Scientist: The target is an L,D-TPase catalytic domain-containing protein from Sphingomonadaceae: MHYGDYVWNEQHIPAGDIWVRIDLARQLLSVFRDGHEIGSAVILYGTDGKPTPTGVFPILEKRETHVSSLYDASMPYMMRLTGDGVAIHASNVRRGAATHGCIGIPPSFAALLFKAVSNGDKVAILPPREKSS

The starting nanobody, numbered sequentially, is: QVQLVESGGGSVQAGGSLRLSCAASGVTEDIQMQGWFRQAPGKQREFVAAISIRGGSTYYADSVKGRFTITRDNAKNTMYLQMDSLKPEDTAVYYCNAFGFVDPDKFEDYWGQGTQVTVSS

Co-folded model of the target and the binder:
């Protein structure tokens, strides 16, 4: 997949719980329903000064249109993961663009994901593979 | 197999406190997080709080931050939710949850049967 590309195919996938895997090392987000992948997209994530957190997070809230007062930024299709404002949201996906710790995804994919998820659905964020240590 | 059993629900007046317990058995190294969710009648289930099993990091929904405290007793495989300054809006069935991720095609998501919490004004 190329920068800004995504795949969405839920044909023949049973209804079931949704969860999301964010692989920071590969810069990919994957969406699963009933244990089957139904979508994936290339992501943007945090910089050194504002790292994207890792671990397992439930989606805390969803807002179709949101303006972050912390970052003075628009966050279309916002799906918040932390109490301090880390979220998945639509953004123009470009190499090197800063996200201030949030996970940015292509706008058309964000709309699909937003419709598919509910508050409480789990998001697993895996750490980068190539750490300089 | 993972089994989750909630207890500690009940009725209290607004401003009161309750402590929920979730006894877990069969928890594997694949389970990474435990948490509490709640569902009021006619509403969708919502996240309340979670705790990482290995790291102890805690997460709270905005609506409960500062009032609820999640803890875990590793020796008893039991998770607790201390609920203080309860409001009528906290009235719901509270569910214990355990979640783990192994690989792209496998996750484990277990739920208890729920315990009722009722907060009277």

Colleague: All structures and binding effects here are computed predictions, not measurements.

Scientist: The first mutant puts leucine, valine, phenylalanine and alanine in place of the binder's Met33, Pro104, Lys106 and Phe107, respectively. Met33 rests on target Val56 and Phe107 on target Trp19. The other two graze Trp19, and Pro104 also brushes target Arg21.

Colleague: Predicted binding is improved, making this the incumbent. Leu33 reaches target Val56, Pro58 and Lys122, Val104 forms a backbone hydrogen bond with Arg21, and Ala107 still touches Trp19. Phe106 finds no steady partner. Broader packing may help, but no single change can take the credit.

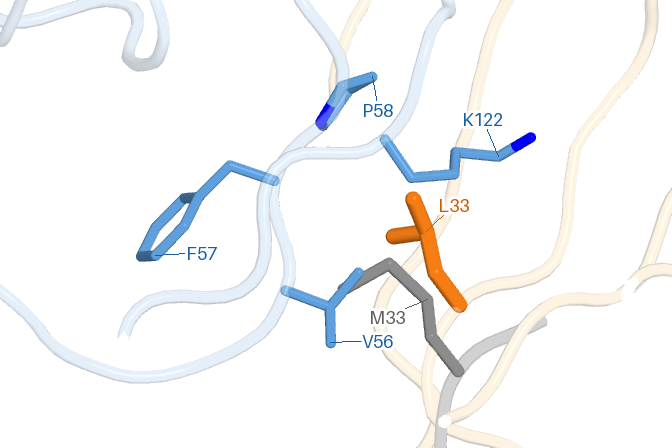
Leucine in place of Met33 beside target Val56, Pro58 and Lys122, with the old side chain gray, the new orange and the target blue. Here and below, any dashes link polar atoms that lie close in one sampled model; only those that persist from model to model count as bonds in the text.

Scientist: What about asparagine in place of that Leu33, with serine in place of binder Asp109, which sits near the like-charged target Asp17?

Colleague: Binding is predicted to be far worse. No reliable pose emerges, so any explanation is tentative, but polar asparagine may suit the Val56 and Pro58 patch poorly.

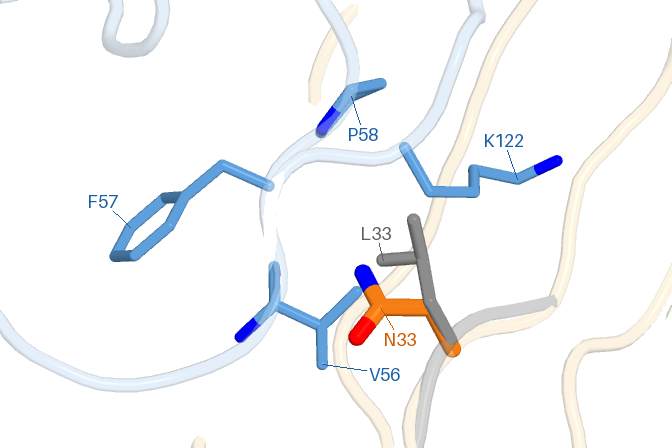
Asparagine in place of Leu33, overlaid on the earlier pose near target Val56, Pro58 and Lys122.

Scientist: Binder Tyr59, in CDR2, lies against target Phe57, Pro58 and Leu60. Suppose leucine takes its place?

Colleague: That is a much poorer predicted binder. Leucine keeps Pro58 and Leu60 and reaches target Thr82, but misses Phe57, while binder Leu33 loses target Lys122. Hydrophobicity alone seems insufficient here.

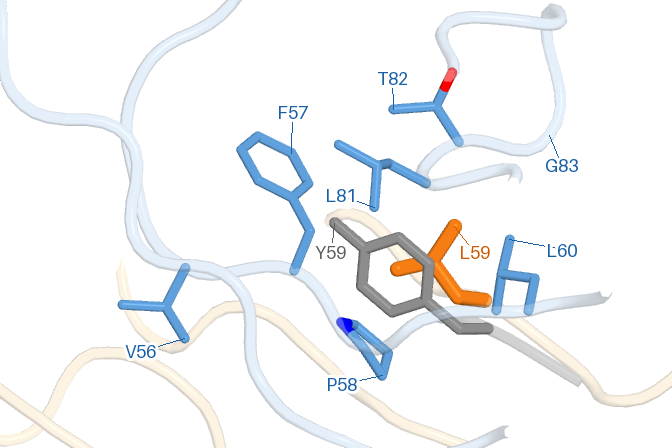
Leucine in place of Tyr59 among target Phe57, Pro58, Leu60 and Thr82.

Scientist: And asparagine in place of the same Tyr59?

Colleague: Predicted binding is reduced, though less severely. Asparagine touches only target Leu60. Both results suggest that a broad ring covers this surface best, but the contacts don't explain why leucine fares worse.

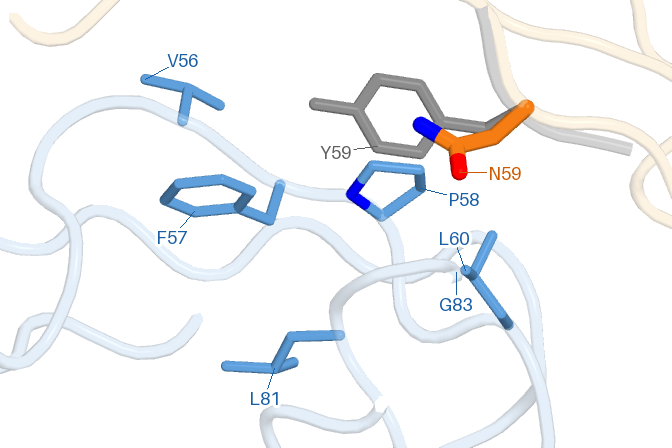
Asparagine in place of Tyr59 near target Phe57, Pro58 and Leu60.

Scientist: Next come tyrosine in place of binder Ala107, on target Trp19, and leucine in place of Asp109, beside target Asp17.

Colleague: The pair is predicted to weaken binding. Both new residues pack against those same neighbors, but hydrogen bonds from binder Asn97 to target Lys122 and binder Val104 to target Arg21 disappear. Added bulk may displace the CDR3 loop.

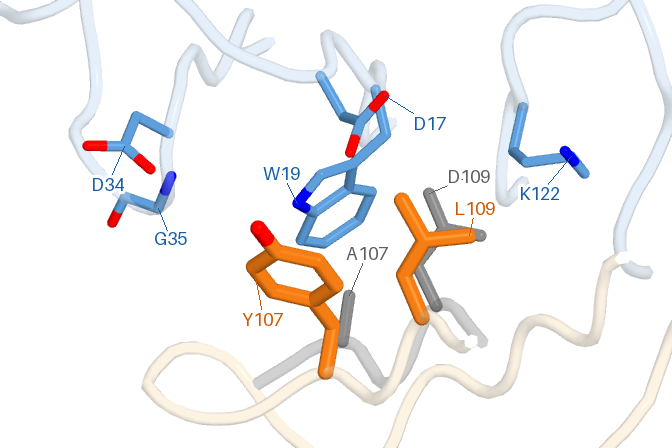
Tyrosine in place of Ala107 and leucine in place of Asp109, near target Asp17, Trp19 and Lys122.

Scientist: Binder Phe99 touches target Trp19, Val56 and Lys122. How does methionine do in its place?

Colleague: It is far less likely to bind, by the model. Methionine keeps all three partners, and binder Asp109 even gains a salt bridge to Lys122, so the contacts explain little. Perhaps a flexible chain fills the space less well than a flat, rigid ring.

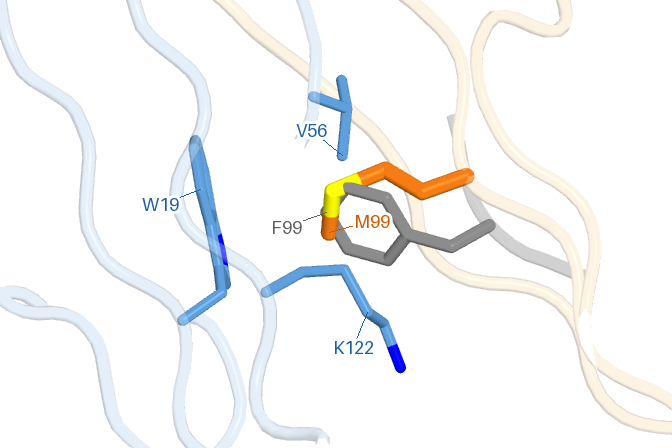
Methionine in place of Phe99 among target Trp19, Val56 and Lys122.

Scientist: Now take asparagine in place of both Ser52 and Asp105 in the binder. Ser52 grazes target Val56, and Asp105 forms a salt bridge with target Arg21.

Colleague: This is a better predicted binder and becomes the incumbent. Asn52 and Asn105 only brush those partners, so the salt bridge appears dispensable. Binder Asp62 also no longer sits near target Glu61, possibly easing repulsion, but the cause of the gain is unclear.

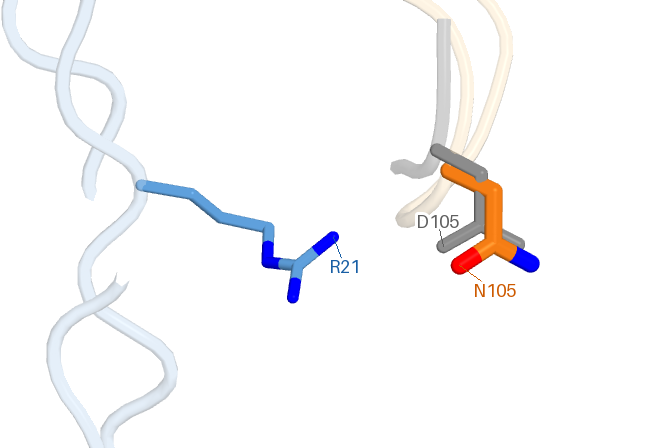
Asparagine in place of Asp105 beside target Arg21.

Scientist: What of methionine in place of binder Gln34, which has no lasting target contact?

Colleague: Predicted binding is essentially unchanged, and the incumbent stays. Methionine makes no steady contact either, which probably explains the tolerance, although binder Trp111 loses a hydrogen bond to target Asp17.

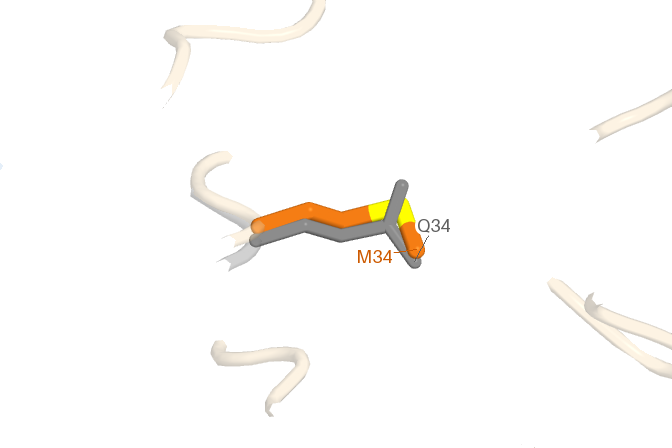
Methionine in place of Gln34, with no target residue close enough to show.

Scientist: Consider tyrosine in place of binder Phe101, which lies on target Ala124 and Leu126, plus threonine in place of Asp109, near target Asp17.

Colleague: The mutant is predicted to bind about as well, so neither change is kept. Tyr101 adds target Trp19 and Arg21, and Thr109 only skims Asp17. However, like charges approach elsewhere, including binder Asp62 and target Glu61, so gains and losses may cancel.

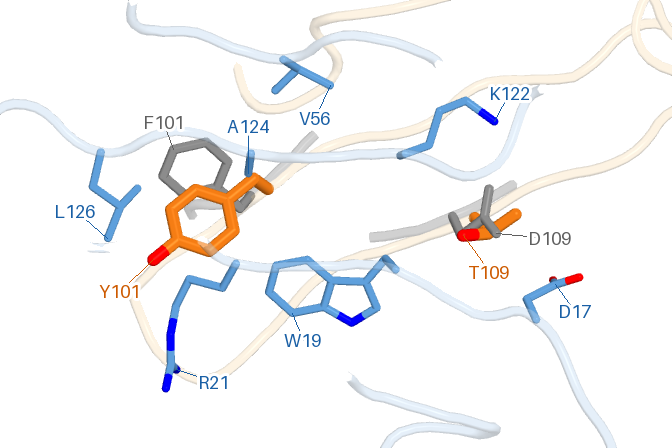
Tyrosine in place of Phe101 and threonine in place of Asp109, near target Asp17, Trp19, Arg21, Ala124 and Leu126.

Scientist: Back at binder Phe99, amid target Trp19, Val56 and Lys122, what does leucine do?

Colleague: It is predicted to weaken binding sharply. Leucine retains only Lys122, and binder Phe101 slips off target Leu126. Together with methionine, this suggests that the site needs the aromatic ring's size and shape.

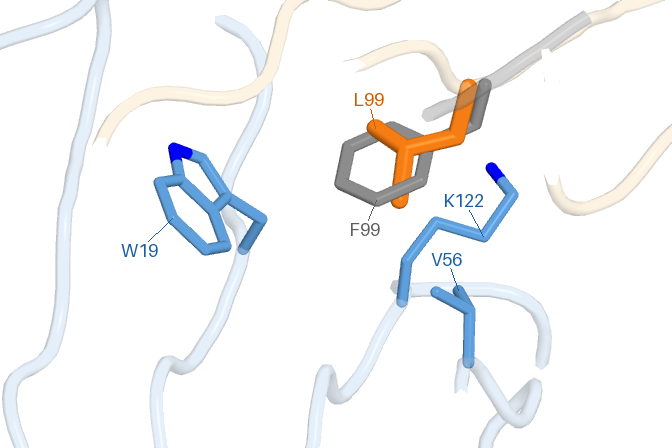
Leucine in place of Phe99 near target Trp19, Val56 and Lys122.

Scientist: And alanine in place of binder Gly100, which has no steady contact with the target?

Colleague: The change is predicted to strengthen binding, and it joins the incumbent. Alanine makes no steady contact itself, but binder Asn52, Asn105 and Ala107 gain hydrogen bonds involving backbone, to target Val56, Arg21 and Trp19 respectively. Binder Val104 loses its Arg21 bond, and both it and Phe101 leave target Leu126. Being less flexible than glycine, alanine may settle CDR3 into a more favorable shape.

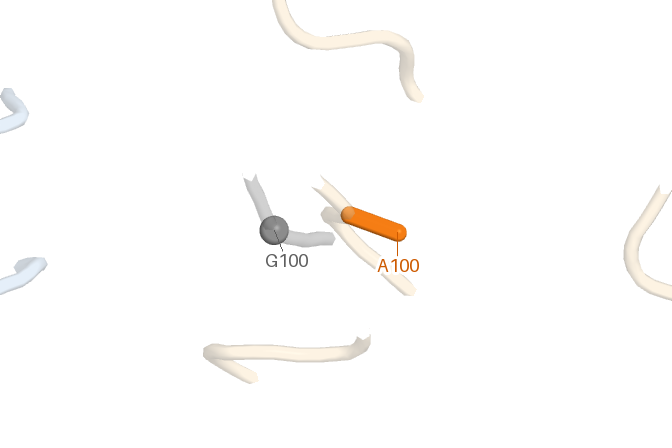
Alanine in place of Gly100, with no target residue within drawing range.

Scientist: Suppose glutamate goes in place of both Leu33 and Asp109. Binder Leu33 covers target Val56, Pro58 and Lys122, while Asp109 now touches target Asp17 and forms a salt bridge with Lys122.

Colleague: Predicted binding is greatly reduced. The pose shifts and Glu33 loses Pro58, although Glu109 keeps the salt bridge. Charge on a largely nonpolar patch is a plausible cause, but the two changes aren't separated.

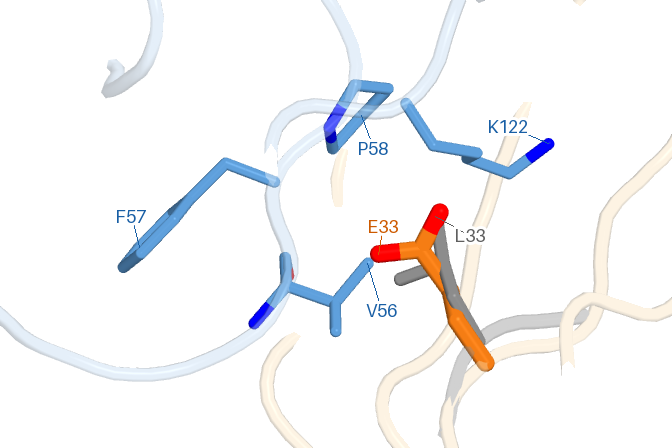
Glutamate in place of Leu33 near target Val56, Pro58 and Lys122.

Scientist: Binder Ala107 packs against target Trp19 and shares a backbone hydrogen bond with it. What about arginine in its place?

Colleague: By the model, that is much less likely to bind. Arginine still touches Trp19, but the hydrogen bond goes, as do those from binder Asn52 and Asn105. A small residue probably lets the backbone approach more closely.

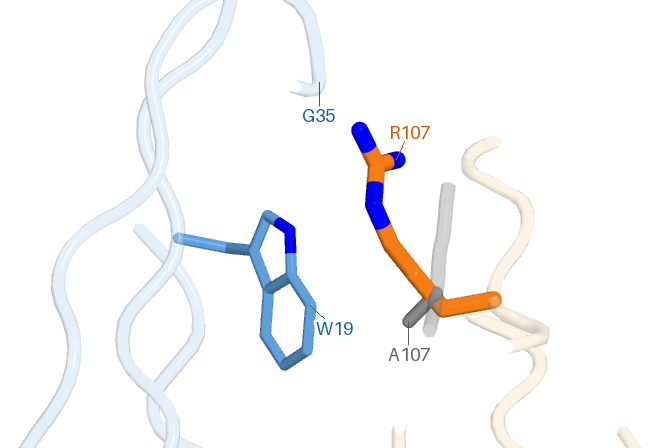
Arginine in place of Ala107 near target Trp19 and Gly35.

Scientist: Another mutant combines that arginine with tyrosine in place of Gln32, isoleucine in place of Asn52 and aspartate in place of Asn97. Binder Gln32 packs on target Val56, Asn52 hydrogen-bonds to Val56's backbone, and Asn97 to target Lys122.

Colleague: It is a far poorer predicted binder, with no trustworthy pose. The arginine alone is already costly in the model, so the other changes can't be judged individually.

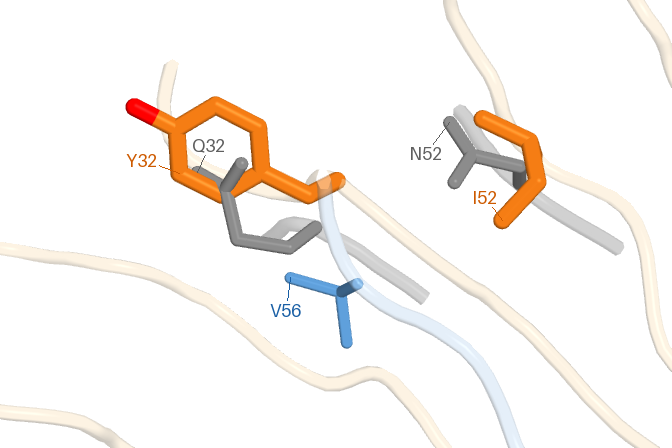
Tyrosine in place of Gln32 and isoleucine in place of Asn52, near target Val56.

Scientist: What about glycine in place of Asn52 and lysine in place of Asn97, the binder residues bonded to target Val56 and Lys122?

Colleague: Binding is predicted to be much worse, again without a dependable pose. Glycine has no side chain to make the bond, and lysine might repel Lys122, but either explanation is an inference.

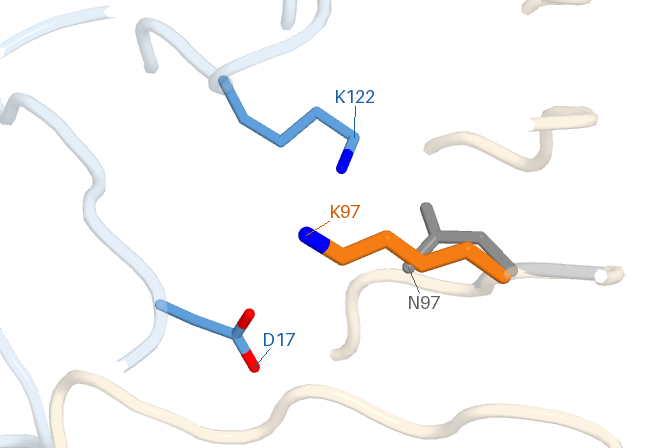
Lysine in place of Asn97, overlaid on the earlier pose near target Asp17 and Lys122.

Scientist: Which design comes out best, and what does this target want?

Colleague: The best carries Leu33, Asn52, Ala100, Val104, Asn105, Phe106 and Ala107. It is predicted to bind far better than the start, with a confidently modelled interface: QVQLVESGGGSVQAGGSLRLSCAASGVTEDIQLQGWFRQAPGKQREFVAAINIRGGSTYYADSVKGRFTITRDNAKNTMYLQMDSLKPEDTAVYYCNAFAFVDVNFAEDYWGQGTQVTVSS

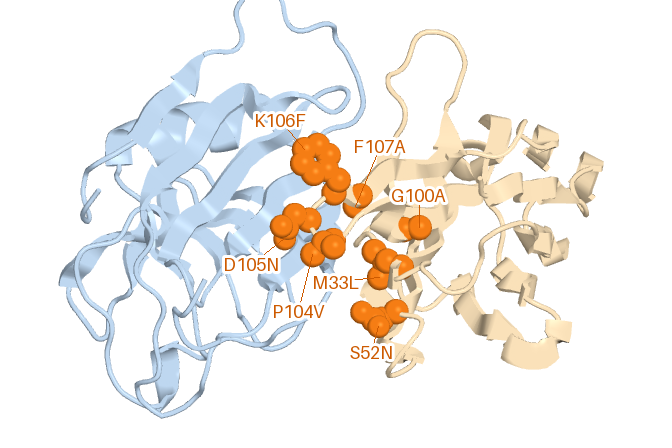
The final complex, with the target pale blue, the binder pale orange and the changed side chains as orange spheres.

Colleague: The predictions favor aromatic rings at two binder positions: Tyr59 over target Pro58 and Leu60, and Phe99 among target Trp19, Val56 and Lys122. They also favor alanine at 100, apparently to shape CDR3, and a small residue at 107 against Trp19.

With less certainty, since these changes come in groups, they favor nonpolar leucine at binder position 33 and neutral hydrogen-bonding asparagines at 52 and 97, facing target Val56 and Lys122. They argue against giving up either ring, putting arginine at 107 and, more tentatively, placing a polar or charged residue at 33. An extra contact or salt bridge does not by itself improve predicted binding.